YcnE is a putative monooxygenase from Bacillus. The site considered here spans a helical surface, a nearby strand and the loop leading into that strand.

Target sequence: MIVLQAYIKVKPEKREEFLSEAQSLVQHSRAEEGNAQYDLFEKVGEENTFVMLEKWKDEAAMKFHNETAHFQGFVAKGKELLSAPLDVVRTELSE

Starting antibody Fv: VH: QVQLQESGPGLVKPSQTLSLTCSFSGFSFTNSIIRLGWIRQPSGKGLEWLAYIDPSGIKYYNPSLKSRLTISKDTSKNQVSLKITSVTAADTAVYFCARTEFFYDDYWGQGTLVTVSS VL: DIQMTQSTSSLSASVGDRVTITCRASQRIANGLAWYQQKPGKAVKLLIYYAKYLDSGVPSRFSGSGSGTDYTLTISSLQQEDFATYFCQQDRNDPVTFGQGTKLEIK

Folding the sequences together gives this model.
Amino acid sequence: MIVLQAYIKVKPEKREEFLSEAQSLVQHSRAEEGNAQYDLFEKVGEENTFVMLEKWKDEAAMKFHNETAHFQGFVAKGKELLSAPLDVVRTELSE
Amino acid sequence: QVQLQESGPGLVKPSQTLSLTCSFSGFSFTNSIIRLGWIRQPSGKGLEWLAYIDPSGIKYYNPSLKSRLTISKDTSKNQVSLKITSVTAADTAVYFCARTEFFYDDYWGQGTLVTVSS
Amino acid sequence: DIQMTQSTSSLSASVGDRVTITCRASQRIANGLAWYQQKPGKAVKLLIYYAKYLDSGVPSRFSGSGSGTDYTLTISSLQQEDFATYFCQQDRNDPVTFGQGTKLEIK
Repeated sequence: MIVLQAYIKVKPEKREEFLSEAQSLVQHSRAEEGNAQYDLFEKVGEENTFVMLEKWKDEAAMKFHNETAHFQGFVAKGKELLSAPLDVVRTELSE
Repeated sequence: QVQLQESGPGLVKPSQTLSLTCSFSGFSFTNSIIRLGWIRQPSGKGLEWLAYIDPSGIKYYNPSLKSRLTISKDTSKNQVSLKITSVTAADTAVYFCARTEFFYDDYWGQGTLVTVSS
Repeated sequence: DIQMTQSTSSLSASVGDRVTITCRASQRIANGLAWYQQKPGKAVKLLIYYAKYLDSGVPSRFSGSGSGTDYTLTISSLQQEDFATYFCQQDRNDPVTFGQGTKLEIK
């Protein structure tokens, strides 16, 4: 099991577009066979700071996800929507 | 300021192992969206991807060359290295170190020429 | 493997010209395409990612378009510094593959 924490900082003027794009990304990512969790959270007290909490069965599931149109399209918009590059922390669970 | 600098032997004899090192600076190799790796260009030919490595040490190899390639990192020295075993004249190329943010090589080194010749 | 074909290996053009460079994939790549600029003795530079987005600091005279298997890099008004070799890359499927390049030369 692979856990990702993707830290996301959104340009204030792009908030609504980001939330719309993120909702689509979450919906499609949860439909992937290898996905165990895909949830977006916003930091309390720090508007436009988010984390995507992701759980993937294995490396193959993550590779498949990274190759999807919904993920690649979202990442490509990142320079337009985000105030900083994504910061992704990876944790491997031995189970 | 992201910088990548390749270091290589210049000349290698056939059947030997080619060793390359990339020294990097201007970013931390801790963010899982970043990969470092190697792309080569034979004279008058196109570019060929060789390998990537991520901060966790996960390695990605070009399947056609995988049996001859070893990529490694030394985080304490800010270096990524590539070895190619059993080289032939077909391995003569300019070798580039590159950084990938997700899928696209947003920074490249200047390249280092390696010639395989008797 | 996905083959990337740039049907034109070299183009001659003058400063101020509008130039288009094409790239064809052997199968659909869902906009997973980038364009790079290569000059002798210089680091290769990313210009366009995801078929159409400009990398940071790339002049607005560069644009990318296309979908499916057919993609285009356009330079709307050629500048002296734009004479270089341009190549496309797909990263949709392993292995990552590149076009053979299109050299843009001074007429």

Both the structures and the binding effects were predictions, drawn from modelled complexes rather than experiments. Numbering runs sequentially along each chain; binder residues carry the prefix VH or VL, and unprefixed residues belong to the target.

In the starting design, CDR-H1 lay against L86, D87 and V88, while CDR-H3 and VL met the helical surface from N66 to K79. Each round was compared with the working design, the best variant up to that point, and a change was kept only where stated.

Round 1 made the change VH T30→Y in CDR-H1, where threonine grazed V88. The variant was predicted to bind far worse. It could not be placed reliably on the target, so the cause was uncertain, though a bulky ring may have disturbed the loop beside the strand.

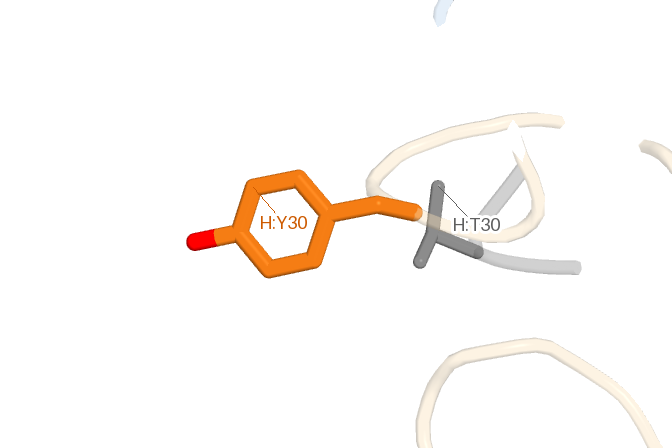
VH T30→Y, with the old side chain gray and the new one orange; target residues, blue in the close-ups, are too distant to appear here. Each close-up shows one of several predicted models, with close polar atoms joined by dashes; a bond that most other predictions lack is treated as absent in the text.

In round 2, VH N31→D replaced an asparagine that hydrogen-bonded to the backbone of L86 and V88 and rested against D87. The predicted effect was strongly negative, and no dependable pose emerged. Aspartate lacks the amide's hydrogen-bond donor and would bring a negative charge beside D87, either of which could explain the loss.

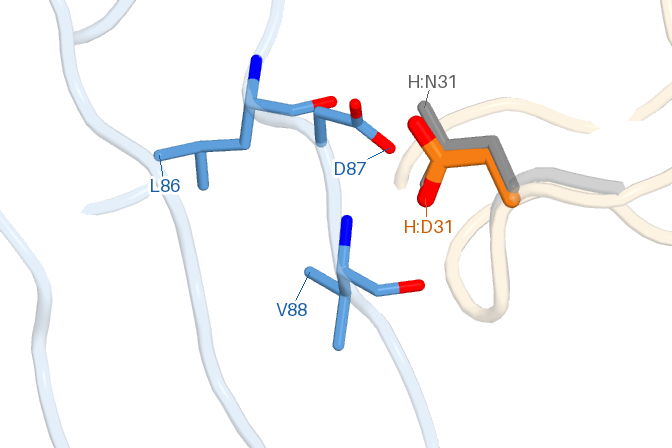
VH N31→D, laid onto the earlier pose, with L86, D87 and V88.

Round 3 tested VH S32→A. The serine lay against V88, sharing a backbone-to-backbone hydrogen bond with it and also bonding to its backbone through the hydroxyl. Alanine was predicted to bind better and entered the working design. The backbone pairing and packing survived, suggesting that the hydroxyl's bond had not repaid the cost of shedding water.

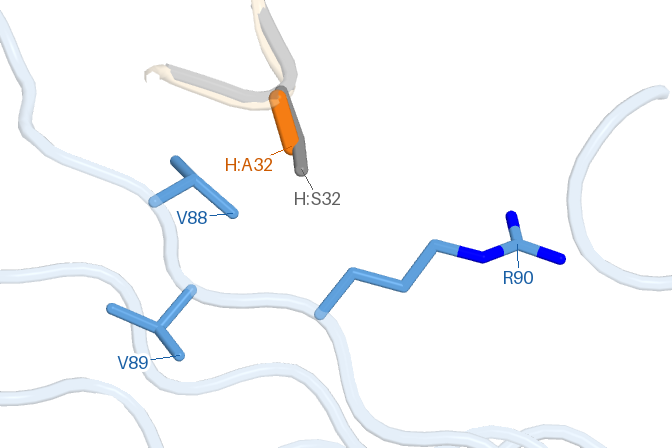
VH S32→A beside V88, V89 and R90.

Round 4 introduced VL A30→H in CDR-L1, where alanine had no consistent target contact. Predicted binding was essentially unchanged. Histidine leaned on E67 and made a backbone hydrogen bond to Q72, while VL Y50 reached V75 and VL R92 formed a salt bridge with E67. However, VH F103 lost F71 and Q72, and VL Y49 lost its bond to the A76 backbone, so gains and losses may have cancelled.

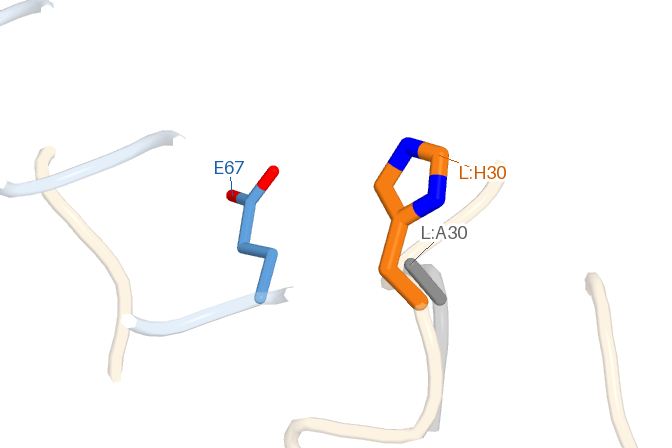
VL A30→H near E67, with the old binder laid onto the new pose.

In round 5, VH I58→Y altered a CDR-H2 residue that just reached E59 and R90. The change was predicted to destabilize the complex. Tyrosine made fuller contact with E59, but covering a carboxylate with a ring may have cost more in hydration than it returned.

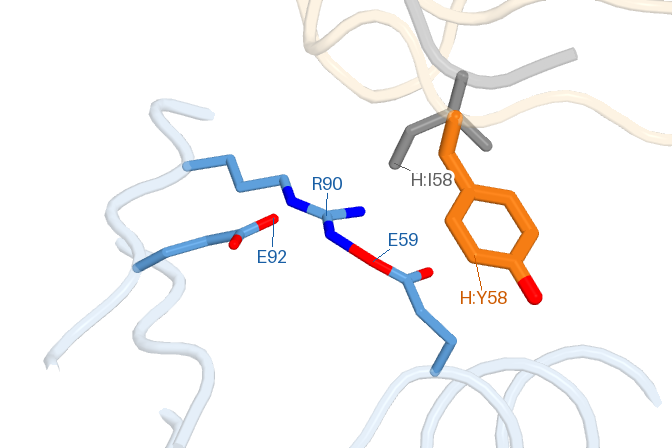
VH I58→Y with E59, R90 and E92.

Round 6 tried VH I58→L at the same lightly engaged position. The predicted effect was neutral. Leucine skimmed E59 and R90 as isoleucine had, consistent with a peripheral position indifferent to how the side chain branched.

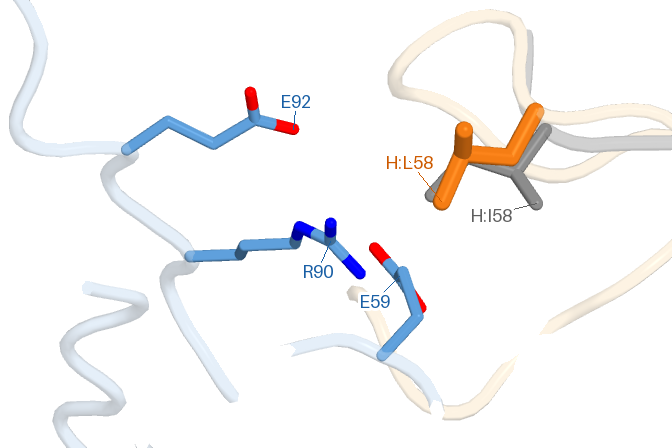
VH I58→L with E59, R90 and E92.

Round 7 made VL Y53→R in CDR-L2, where tyrosine rested on A76. This variant was predicted to bind worse. Arginine touched A76 and K77 and formed a salt bridge with E80, but its charge also sat close to that of K77. The new ion pair apparently could not offset that repulsion and the missing ring.

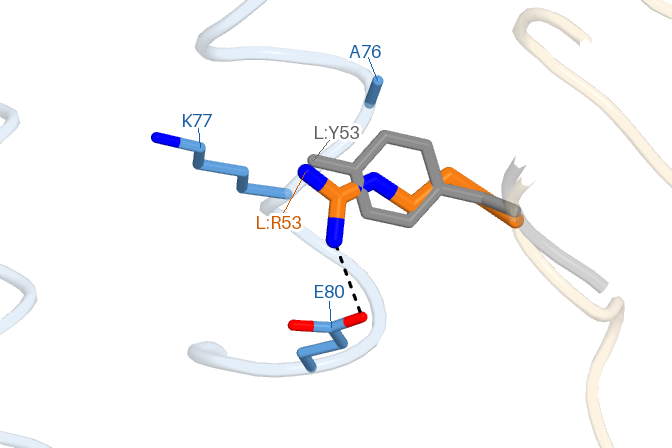
VL Y53→R among A76, K77 and E80.

In round 8, VH F103→D replaced a CDR-H3 ring that lay against N66, F71 and Q72. The change was predicted to stabilize the complex and was kept. Aspartate only brushed N66, but the pose shifted: VL A30 met E67, VL Y50 met V75, and VL R92 gained a salt bridge with E67. Meanwhile VH I33 left L86, and VL Y49 lost its bond to the A76 backbone. The benefit probably came from the Fv settling differently without the ring, more than from aspartate's own contact.

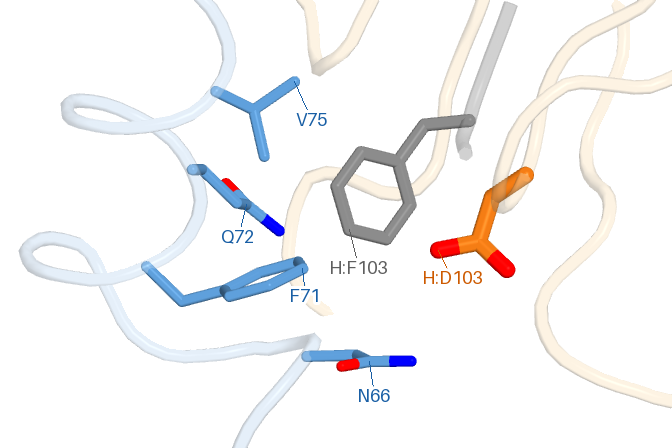
VH F103→D with N66, F71, Q72 and V75.

Round 9 tested VL Y50→Q, at a CDR-L2 tyrosine now seated on Q72 and V75. Binding was predicted to be much worse, and the variant had no reliable placement. A flexible amide was presumably a poor substitute for a broad ring against the helix.

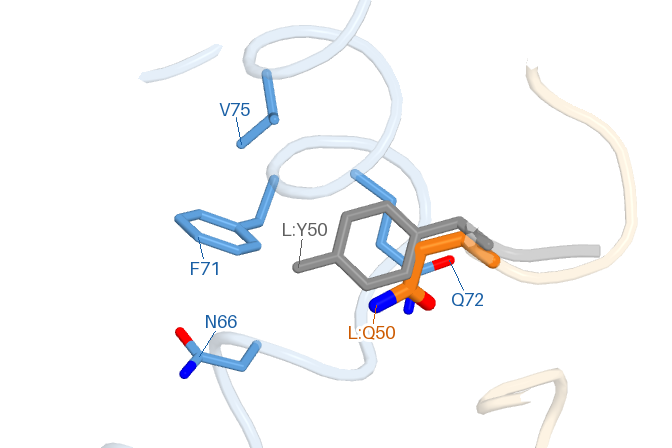
VL Y50→Q, laid onto the earlier pose, with N66, F71, Q72 and V75.

Round 10 introduced VL G32→I in CDR-L1, where glycine made no regular contact with the target. The predicted effect was positive, and isoleucine joined the working design. It touched N66, E67 and Q72 only lightly. Such contacts hardly explained the gain, although the side chain may have filled a gap or steadied the loop.

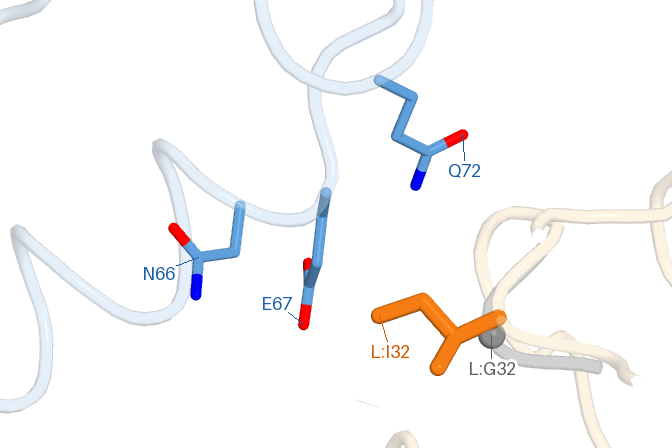
VL G32→I facing N66, E67 and Q72.

In round 11, VL Y50→R again replaced the ring lying on Q72 and V75. It was predicted to destabilize the complex greatly. Arginine kept Q72 but not V75, and hydrogen-bonded to the side chain and backbone of N66, which also gained a bond from VH D103. Elsewhere, VH E101 lost a salt bridge with K79 and VH F102 lost L86. Added polar bonds evidently did not make up for the lost packing and ion pair.

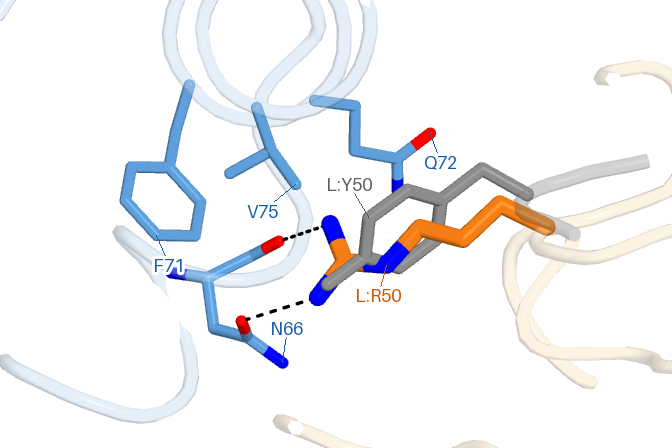
VL Y50→R with N66, F71, Q72 and V75.

Round 12 returned to the tyrosine over A76 with VL Y53→D. The predicted effect was negative. Aspartate still touched A76, but a small, charged group probably made a poorer cover for its methyl side chain.

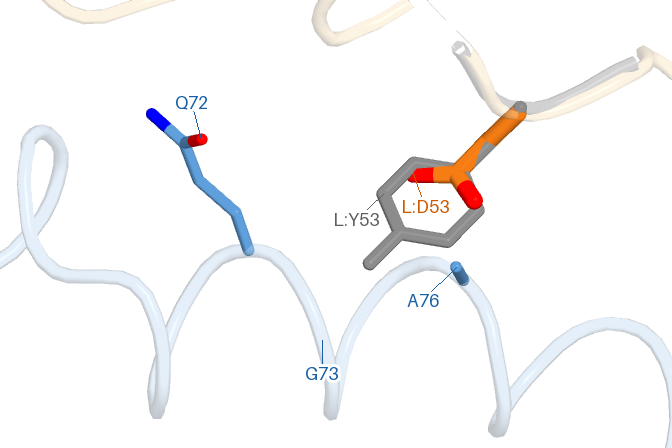
VL Y53→D near Q72, G73 and A76.

Round 13 made VL I32→H, exchanging the isoleucine that skimmed N66, E67 and Q72. The variant was predicted to bind far worse and gave no trustworthy pose. Since both glycine and isoleucine had been accommodated, the space may have been unsuited to a rigid, polar ring.

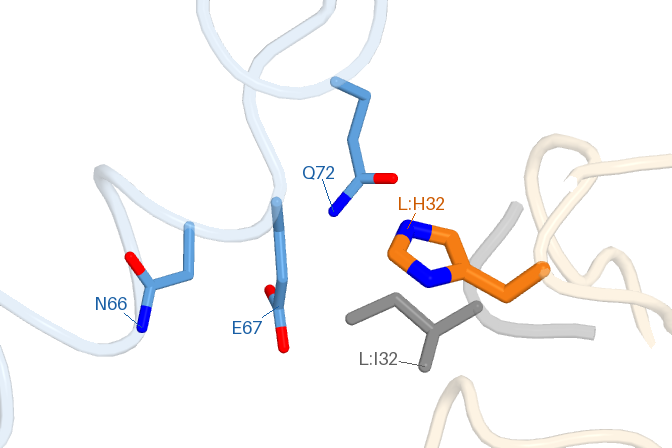
VL I32→H with N66, E67 and Q72.

In round 14, VL Y53→F removed the hydroxyl from the ring on A76. Predicted binding stayed about the same. Phenylalanine preserved the contact, implying that the ring supplied what mattered.

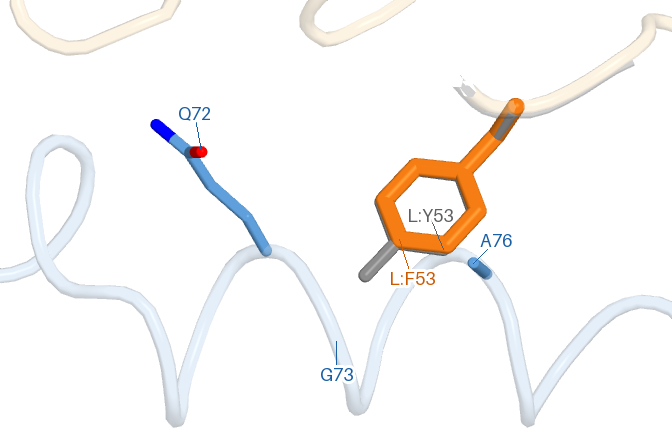
VL Y53→F near Q72, G73 and A76.

Round 15 replaced the same tyrosine on A76 through VL Y53→Q. This was predicted to destabilize the complex. Glutamine also reached A76, so contact alone did not distinguish the variants. With positive, negative and neutral polar side chains all faring worse, loss of the aromatic surface was the likeliest shared cause.

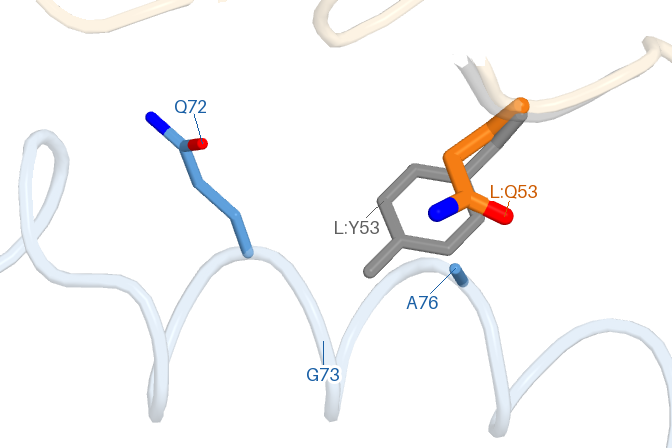
VL Y53→Q near Q72, G73 and A76.

Round 16 tested VH F102→L in CDR-H3, where phenylalanine sat against F71, V75 and L86. The variant was predicted to bind about equally well. Leucine held F71 and V75 without L86, suggesting that this nonpolar patch accepted an aliphatic group as readily as a ring.

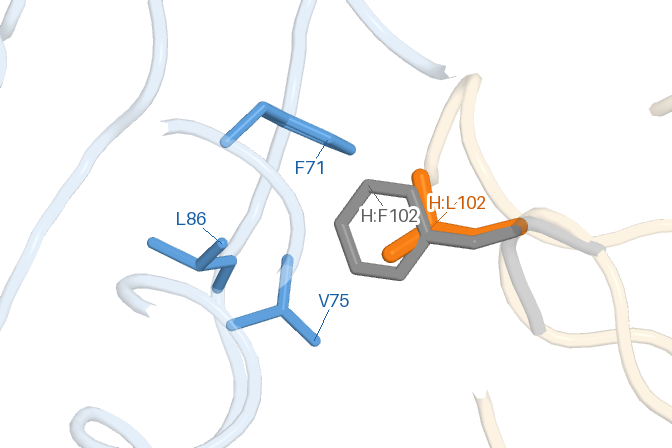
VH F102→L against F71, V75 and L86.

Round 17 made VL R92→A in CDR-L3. Arginine lay against E67 in a salt bridge and made a backbone hydrogen bond to K63, whose positive charge was close to its own. The predicted effect was neutral. Alanine retained only the backbone bond, so relief from repulsion may have balanced the lost attraction.

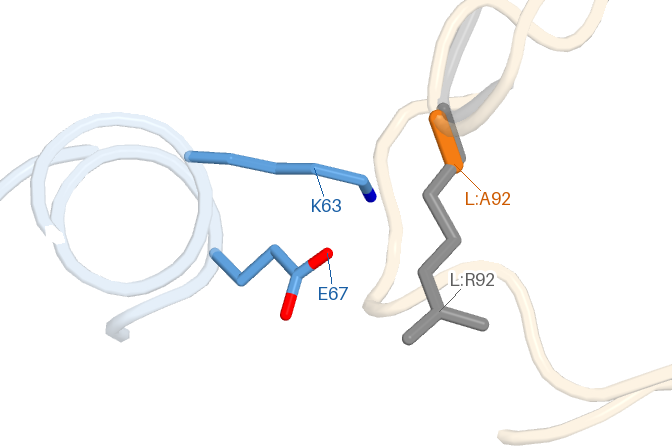
VL R92→A with K63 and E67.

The best design was the one reached in round 10, carrying VH S32→A, VH F103→D and VL G32→I. It was predicted to bind far better than the start, through a confidently modelled interface.

Final design: VH: QVQLQESGPGLVKPSQTLSLTCSFSGFSFTNAIIRLGWIRQPSGKGLEWLAYIDPSGIKYYNPSLKSRLTISKDTSKNQVSLKITSVTAADTAVYFCARTEFDYDDYWGQGTLVTVSS VL: DIQMTQSTSSLSASVGDRVTITCRASQRIANILAWYQQKPGKAVKLLIYYAKYLDSGVPSRFSGSGSGTDYTLTISSLQQEDFATYFCQQDRNDPVTFGQGTKLEIK

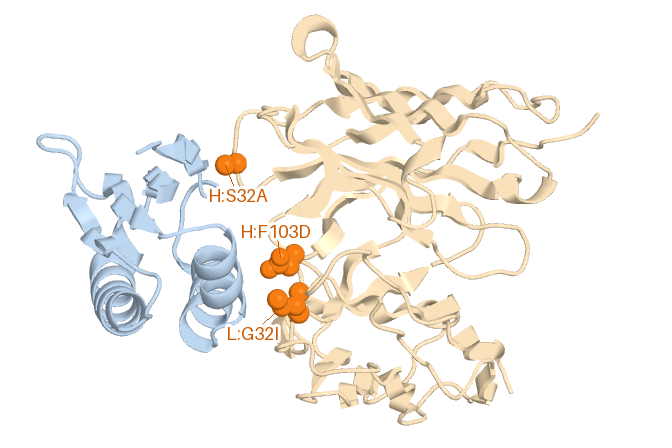
The final complex, with the target pale blue, the binder pale orange and the side chains from VH S32→A, VH F103→D and VL G32→I as orange spheres.

Along the target's strand, the predictions favored backbone recognition: an amide at VH 31 bonding to L86 and V88, and a small nonpolar residue at VH 32 pairing with V88. On the helical surface they favored a hydrophobic side chain at VH 102 against F71 and V75, tyrosine at VL 50 over Q72 and V75, and an aromatic ring at VL 53 over A76. Isoleucine was preferred at VL 32, and aspartate over phenylalanine at VH 103. VH E101 and VL Y49 engaged K79, though neither was varied, while the salt bridge from VL R92 appeared dispensable.

The predictions argued against tyrosine at VH 30 or VH 58, an acid at VH 31, histidine at VL 32, and trading the rings at VL 50 and VL 53 for polar side chains, even ones that offered new hydrogen bonds or a salt bridge.